The target is coenzyme PQQ synthesis protein D (PqqD) from Cyanophyceae: MISDNSLIVAKKEQVSSALAGEAVILNLESGVYYGLNPVGASIWNLIQKSTSVREIRDAILEEYNVDFDQCDRDVKALLEQLQDQGMIEVQHETAA

The starting antibody Fv, with heavy (H:) and light (L:) chains each numbered sequentially, is: VH: QVQLVQSGAEVKKPGASVKVSCKASGYGSDQLNANWVRQAPGQGLEWMGEILILLGAIYYDEKFQGRVTMTRDTSISTAYMELSRLRSDDTAVYYCARDDDSRDRSFAYWGQGTTVTVSS VL: DIQMTQSPSFLSASVGDRVTITCRASQSISNRLAWYQQKPEKAPKRLIYKASTLDSGVPSRFSGSGSGTEFTLTISSLQPEDFATYYCQQSYSIPFTFGQGTKLEIK

Here is the predicted structure of the unmutated complex.
């Protein structure tokens, strides 16, 4: 399961486009696509570089007036979906 | 308490489309993620897909990719599932279901079901 | 996809009996397992989530156990209203999948 310390980055094999703050992402291998509203698109943009789950959640909480528990649950659910579909890489931060 | 009320039964011919609605009411209901599950006569439960309400993300199970469209209208707290190019084996009861704040992503709330019959 | 297999598929029992239903996952799902009860012509009702946590309003005669790949639902003293079909479901990864069901009938 994805945790707060997991590092997330989008795989390079995706095709995406944005319109009016929304995003559409196509996985070229599977043919699966995602439509994301502006909040979801922000997550996709953040994970174009390696970003922790905690950082993703905190960024959404800071930018949007949303409930912490809903945000935490739904961010993790999206990332798990993307992992299941092979669209992101998930790594755990190594202790120093 | 969250309540989910679905649209009424439908009878369709092969090749047609059906759109089922699911209206949510109750405190916090508009923040719960929407799922669709179907059950053919005498058969088990089959998950069709999920909408993450906050993020607008929608996943369709592989079996339904290309035939199913899930949407929502947050202004009236209603989720929709549309299934196109219907076949006789799409005859089933279609349920909307939603998780809760347990963070388990299993389904605490279920609609009453919508029977869709596809026959020649 | 994670396959969920229930046993038995059919169970005949008497009021007052102790009943155990098992659910096996094709790979580890941690504790992300729910149990549902479904009566004829009704929607499923969640009884248990996270393998062992009883849902609000569910009688204490229901209990769940297990983790990883093997899970059980136990009804300690069967009541007349417990005759139904029971499903397990994993919520570990999409697609979420259900067991094939266990029909519990009165002897």
């Amino acid at each position: 399961m994805i945790s707060d310390n997991s590092l997330i980055v989008a795989k390079k094999e995706q095709v995406s486009s944005a319109l009016a703050g929304e995003a559409v992402i196509l996985n070229l291998e599977s043919g699966v696509y995602y439509g994301l509203n502006p909040v979801g698109a922000s997550i996709w943009n953040l994970i174009q570089k390696s970003t922790s789950v905690r950082e993703i959640r905190d960024a959404i909480l800071e930018e949007y007036n949303v409930d912490f528990d809903q945000c935490d649950r739904d961010v993790k659910a999206l990332l798990e979906q993307l992992q299941d579909q092979g669209m992101i890489e998930v790594q755990h931060e190594t202790a120093a | 308490q969250v309540q989910l009320v679905q649209s009424g039964a439908e009878v369709k011919k092969p090749g047609a489309s059906v759109k089922v609605s699911c209206k949510a009411s109750g405190y916090g209901s508009d923040q719960l993620n929407a799922n669709w599950v179907r059950q053919a006569p005498g058969q088990g439960l089959e998950w069709m897909g999920e909408i993450l309400i906050l993020l607008g993300a929608i996943y369709y199970d592989e079996k339904f990719q290309g035939r199913v469209t899930m949407t929502r209208d947050t202004s009236i707290s209603t989720a929709y599932m549309e299934l196109s190019r219907l076949r006789s084996d799409d005859t089933a009861v279609y349920y909307c279901a939603r998780d809760d704040d347990s963070r388990d992503r299993s389904f605490a709330y279920w609609g009453q079901g919508t029977t869709v019959t596809v026959s020649s | 996809d994670i396959q969920m297999t229930q046993s038995p598929s059919f169970l005949s029992a008497s009021v007052g009996d102790r009943v155990t239903i098992t659910c096996r996952a094709s790979q580890s799902i941690s504790n992300r397992l729910a149990w549902y009860q479904q009566k004829p012509e009704k929607a499923p009702k969640r009884l248990i989530y996270k393998a062992s946590t009883l849902d609000s309003g569910v009688p204490s005669r229901f209990s769940g156990s297990g983790s990883g790949t093997e899970f059980t639902l136990t009804i300690s003293s069967l009541q007349p209203e417990d005759f139904a079909t029971y499903y397990c479901q994993q919520s570990y990864s999409i697609p979420f999948t259900f067991g094939q069901g266990t029909k519990l009938e009165i002897k």

Every structure and outcome here is computed, so each verdict rests on a model's prediction rather than a laboratory measurement.

The first trial puts serine in place of H:Leu54 and lysine in place of H:Arg103. The leucine makes a backbone hydrogen bond to target Asn37 and rests against Val66, Gln70, Cys71 and Asp74; the arginine sits near the target's like-charged Lys76. Predicted affinity falls sharply relative to the parent, our best design so far. No reliable pose emerges, and we cannot divide the blame between the mutations.

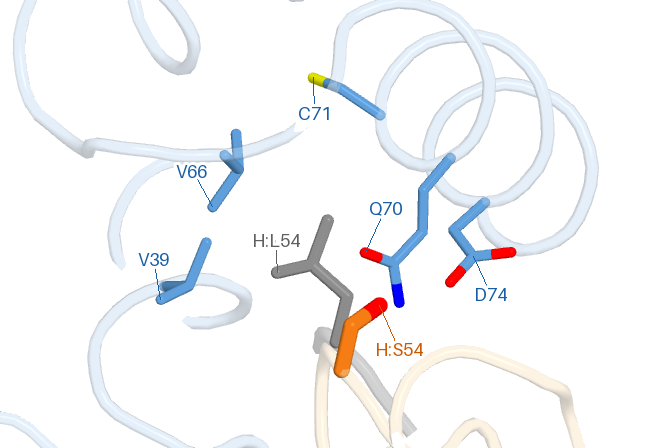
Serine (orange) in place of H:Leu54 (gray), with target residues including Val66, Gln70 and Asp74 in blue. Dashes in these pictures mark polar contacts in a single prediction; the description keeps to bonds found in a majority of the models.

Next comes methionine in place of H:Arg105, which forms a salt bridge from CDR-H3 to target Glu80. Computed binding goes down. The variant's placement is uncertain, but an uncharged methionine cannot keep that bridge, which is the likely cost.

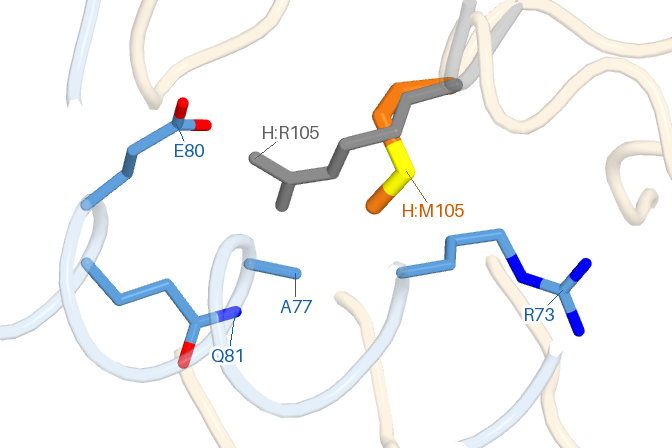
Methionine in place of H:Arg105, overlaid near target Ala77 and Glu80.

Now consider aspartate in place of H:Leu55. This CDR-H2 leucine bonds backbone to backbone with target Asn37 and nestles among Val39, Gly40, Ile43, Asp74 and Leu78. The mutation is predicted to be strongly deleterious. We have no trustworthy structure, but a carboxylate probably fares badly in a largely hydrophobic pocket beside another acid.

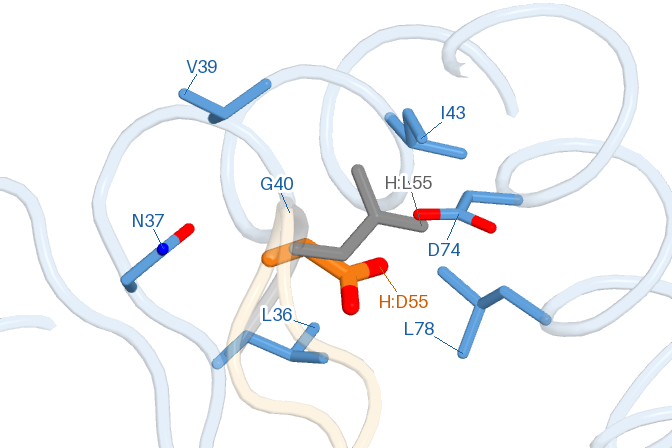
Aspartate in place of H:Leu55, overlaid near target Val39, Ile43, Asp74 and Leu78.

What about tyrosine in place of H:Leu54, the residue against target Val66 and Gln70? Predicted affinity decreases. The model cannot settle on a pose, so we can only suspect that the ring fits less well than leucine.

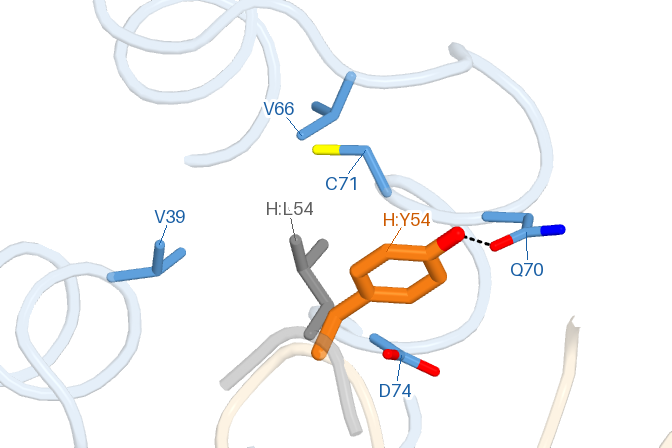
Tyrosine in place of H:Leu54, with target Val66, Gln70 and Asp74.

In CDR-L3, we try tyrosine in place of L:Ile94, which lies against target Gln81 and Asp84 and makes a backbone hydrogen bond to the latter. This variant is expected to be a weaker binder. Its contacts are unresolved, though the ring may be too bulky beside this helix.

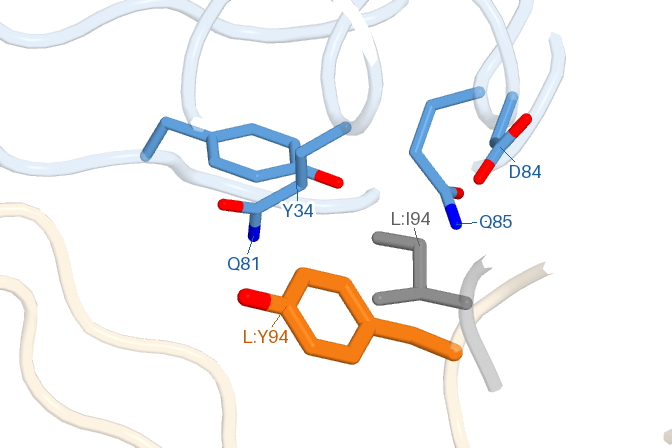
Tyrosine in place of L:Ile94, with target Gln81, Asp84 and Gln85.

The next trial has tryptophan in place of H:Arg103, the positive charge near target Lys76. Predicted affinity rises sharply, and this becomes the parent. The indole lies against target Asp69, Gln70 and Arg73, plausibly supplying a broad contact surface while removing a repulsion. Elsewhere, H:Tyr59 gains contact with target Gln81, while H:Gln31 loses its packing against Gln70 and L:Ile94 its bond to Asp84.

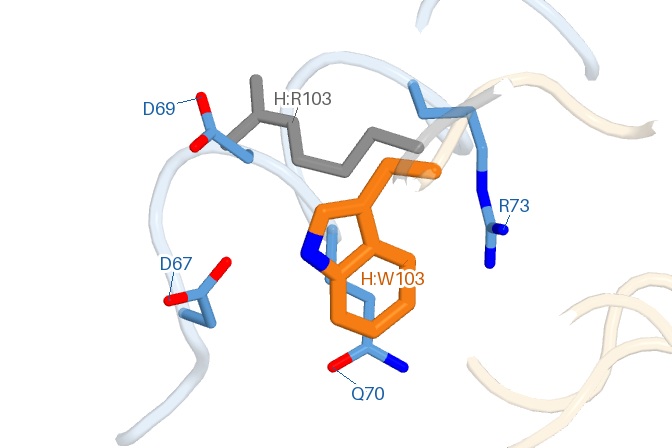
Tryptophan in place of H:Arg103, with target Asp69, Gln70 and Arg73.

At the same position, we put aspartate in place of H:Trp103, the ring covering target Asp69, Gln70 and Arg73. Computed binding goes down steeply. There is no dependable pose; in this parent, losing the ring and bringing an acid near Asp69 may both matter.

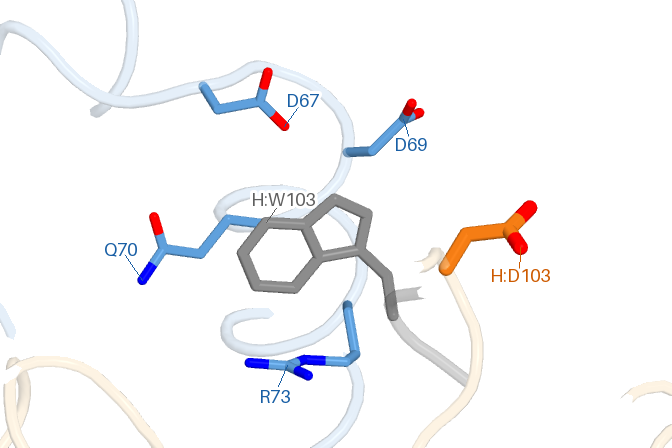
Aspartate in place of H:Trp103, overlaid near target Asp69, Gln70 and Arg73.

Two mutations now come together: glutamine in place of H:Ile58 and asparagine in place of L:Ile94. The heavy-chain isoleucine only grazes target Tyr34 and Gln81, while the light-chain one now meets Glu80 and Gln81, with a backbone hydrogen bond to Glu80. Predicted affinity decreases greatly. Both mutations make a hydrophobic position polar, but the complex is poorly defined and either could be responsible.

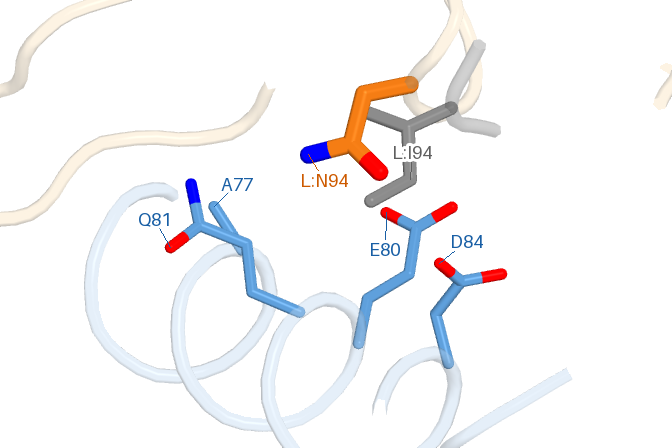
Asparagine in place of L:Ile94, overlaid near target Glu80 and Gln81.

Another pair puts arginine in place of H:Trp103, which touches target Asp69, Gln70 and Arg73, and tyrosine in place of L:Ser30, which has no consistent partner. The result is expected to be a much weaker binder. The arginine forms salt bridges with target Asp69 and Asp72, and the tyrosine just brushes Met1. Given the earlier single mutation, the arginine is the likelier cause, its salt bridges apparently worth less than the ring's packing.

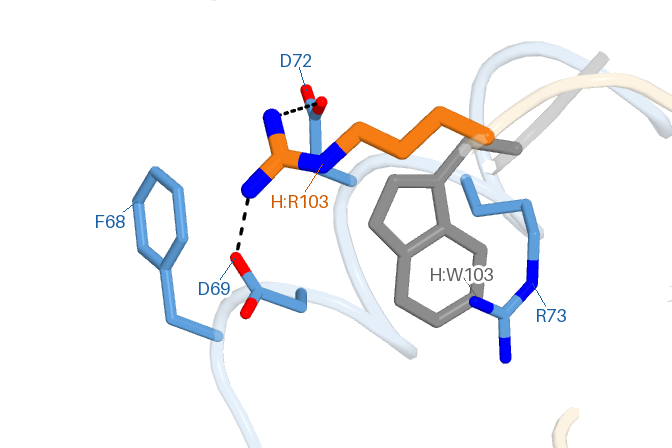
Arginine in place of H:Trp103, with target Asp69, Asp72 and Arg73.

We revisit tyrosine in place of L:Ile94, this time in the tryptophan-bearing parent, where the isoleucine sits against target Glu80 and Gln81. Predicted affinity falls a long way. Again no clear pose results, and two losses in different backgrounds suggest that the site suits tyrosine poorly.

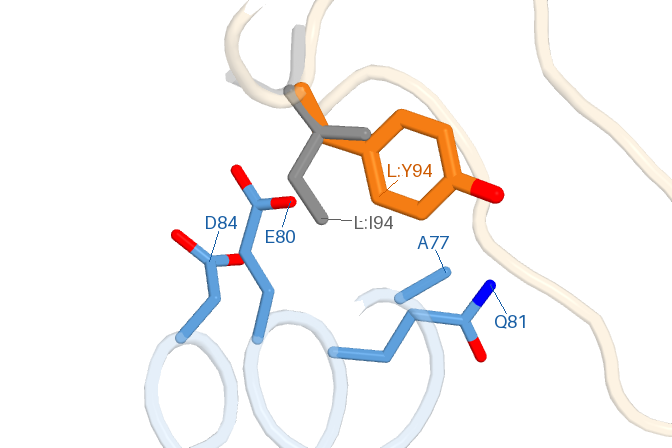
Tyrosine in place of L:Ile94, overlaid near target Glu80, Gln81 and Asp84.

Now take threonine in place of H:Ile58, with its glancing contacts to target Tyr34 and Gln81. This mutation is predicted to be highly deleterious. Such faint contacts do not explain the loss, and the variant's geometry is uncertain. Perhaps the isoleucine helps hold CDR-H2 in shape.

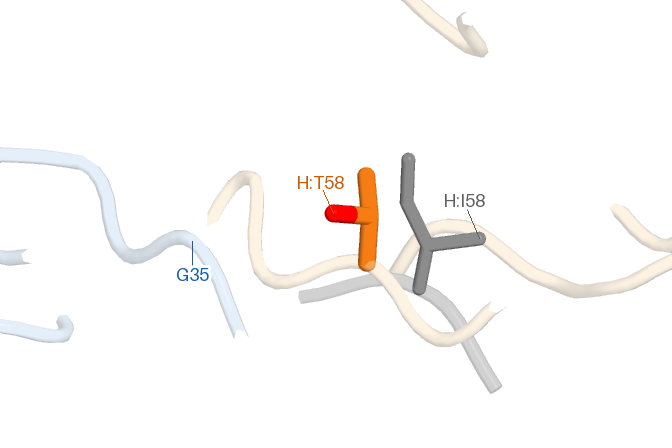
Threonine in place of H:Ile58, with target Gly35.

Next is phenylalanine in place of H:Leu55, in the pocket formed by target Val39, Gly40, Ile43, Asp74 and Leu78. Computed binding goes up substantially, and the mutation is carried forward. The phenylalanine keeps those neighbours and the backbone bond to Asn37, and also reaches Val75, although H:Ala57 loosens against target Tyr34. A larger nonpolar side chain seems to fill the space between the two helices better, consistent with aspartate's poor showing.

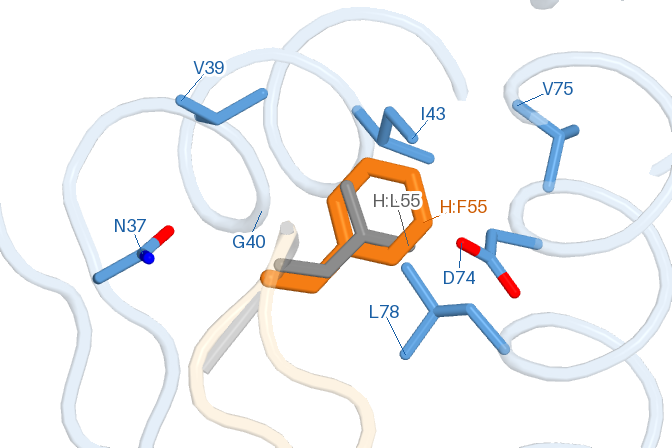
Phenylalanine in place of H:Leu55, with target Val39, Ile43, Val75 and Leu78.

Next door, we try threonine in place of H:Leu54, which now touches target Val39 and Val66 and retains its backbone bond to Asn37. Predicted affinity decreases markedly. Threonine keeps that bond and adds one to target Asp74, but leaves both valines. The polar contact apparently cannot replace leucine's nonpolar reach.

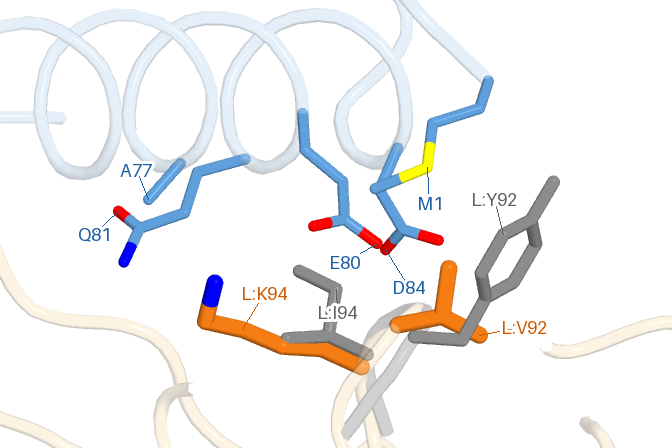

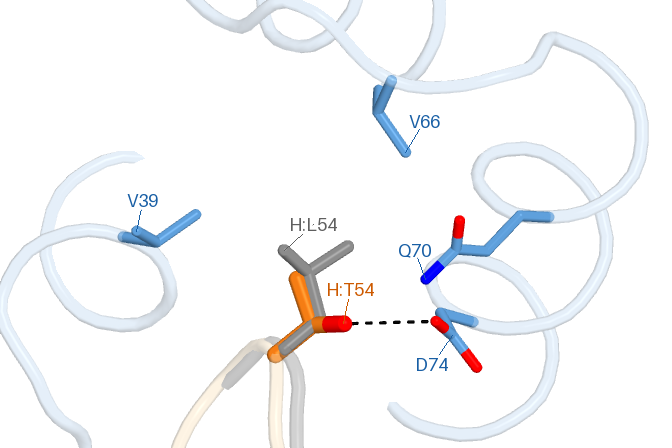Threonine in place of H:Leu54, with target Val39, Val66 and Asp74, preceded by a view of lysine in place of L:Ile94 and valine in place of L:Tyr92 near target Met1, Glu80 and Gln81.

Just before that threonine trial, the same parent receives valine in place of L:Tyr92, which touches target Met1, and lysine in place of L:Ile94, which meets Glu80 and Gln81. Predicted affinity falls heavily. Without a credible pose we cannot separate the two effects, but a positive charge near the target's acids evidently does not guarantee a gain.

Then comes glutamine in place of H:Asp99, a CDR-H3 residue that forms a salt bridge with target Arg73. We expect a far weaker binder from the prediction. The glutamine finds no lasting partner, and contacts shift around H:Leu54 and H:Tyr59, the latter losing its hydrogen bond to target Asp84. The broken charge pair is the simplest explanation.

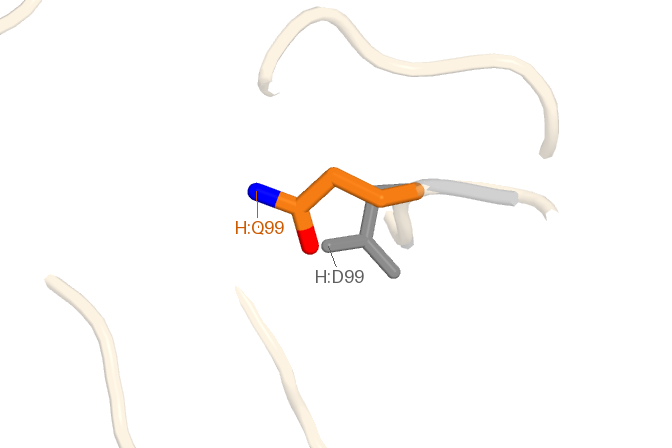
Glutamine in place of H:Asp99, with no target residue close enough to draw.

Consider methionine in place of H:Ala57, which only skims target Tyr34, Gly35, Leu36, Leu78 and Gln81. Computed binding goes down sharply. Yet the methionine presses against Tyr34, Leu36, Leu78, Gln81 and Leu82, so the contacts alone do not account for the result. Its bulk may strain the fit of the surrounding loop.

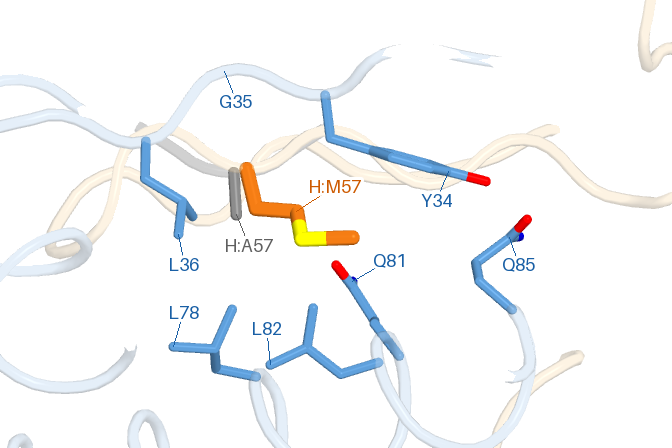
Methionine in place of H:Ala57, with target Tyr34, Leu36, Leu78 and Leu82.

The next trial combines aspartate in place of H:Gly56, lightly touching target Gly35 and Asn37, with aspartate in place of H:Trp103, lying against Asp69, Gln70 and Arg73. Predicted affinity increases, and both mutations pass into the parent. H:Asp56 settles against target Asn37, while H:Asp103 has no stable target contact. Recall that H:Asp103 alone does very badly in an earlier parent. H:Asp56 may compensate, or H:Phe55 may make the tryptophan dispensable, but no variant distinguishes these possibilities.

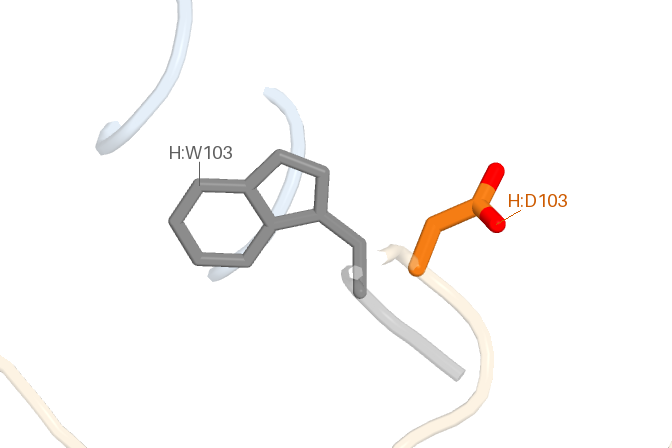
Aspartate in place of H:Trp103, with no target residue near enough to show.

From here we try serine in place of H:Gln31, which touches and hydrogen-bonds to target Gln70, together with valine in place of L:Tyr92, the neighbour of target Met1. The pair is predicted to be deleterious. Serine scarcely reaches Gln70, whereas valine still contacts Met1. The lost hydrogen bond is a plausible cause, though neither mutation is tested alone.

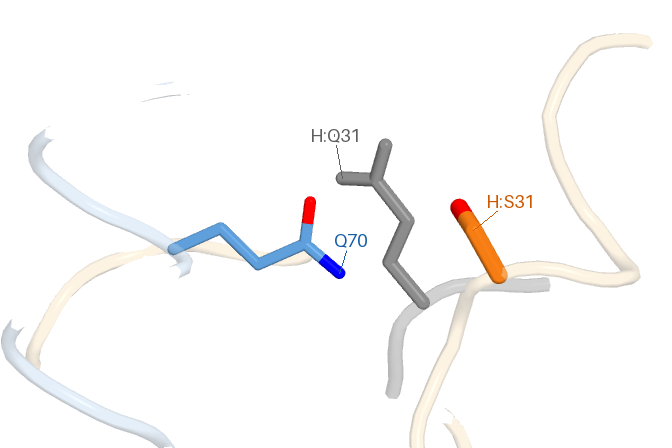
Serine in place of H:Gln31, with target Gln70.

The best design overall therefore carries H:Phe55, H:Asp56 and H:Asp103. It has a confidently modelled interface and is expected to be a much stronger binder than the start. Its sequence is: VH: QVQLVQSGAEVKKPGASVKVSCKASGYGSDQLNANWVRQAPGQGLEWMGEILILFDAIYYDEKFQGRVTMTRDTSISTAYMELSRLRSDDTAVYYCARDDDSDDRSFAYWGQGTTVTVSS VL: DIQMTQSPSFLSASVGDRVTITCRASQSISNRLAWYQQKPEKAPKRLIYKASTLDSGVPSRFSGSGSGTEFTLTISSLQPEDFATYYCQQSYSIPFTFGQGTKLEIK

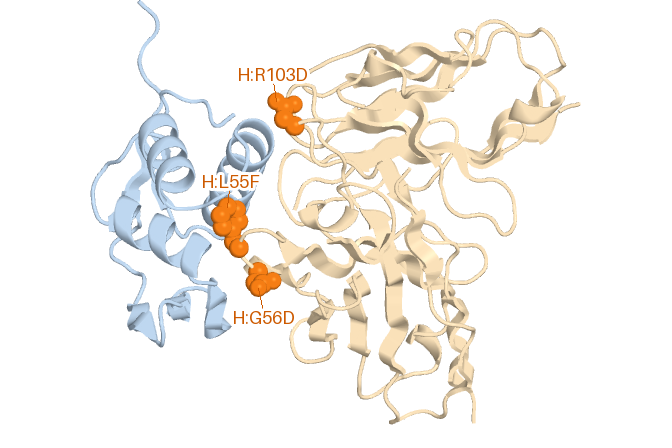
The final complex, with the target pale blue, the binder pale orange and side chains that differ from the start as orange spheres.

So what does PqqD want from a binder? The predictions favor an interface centred on CDR-H2, with a large hydrophobic side chain, H:Phe55, in the pocket lined by target Val39, Ile43, Val75 and Leu78, and backbone hydrogen bonds to Asn37. Around it, they prefer leucine at H:54, a small alanine at H:57 and isoleucine at H:58. Farther out, they favor keeping H:Arg105 opposite target Glu80, the acid at H:99 that can pair with Arg73, and L:Ile94 against Gln81 and Asp84. Position H:103 depends on context: tryptophan beats arginine and aspartate alongside H:Leu55, yet aspartate appears in the best design alongside H:Phe55 and H:Asp56.

The predictions argue against an acid in the hydrophobic pocket, threonine or tyrosine at H:54, extra bulk at H:57 or L:94, and neutralizing H:Asp99 or H:Arg105. They also warn against trusting added contacts alone, since a variant can touch more of this target and still lose predicted affinity.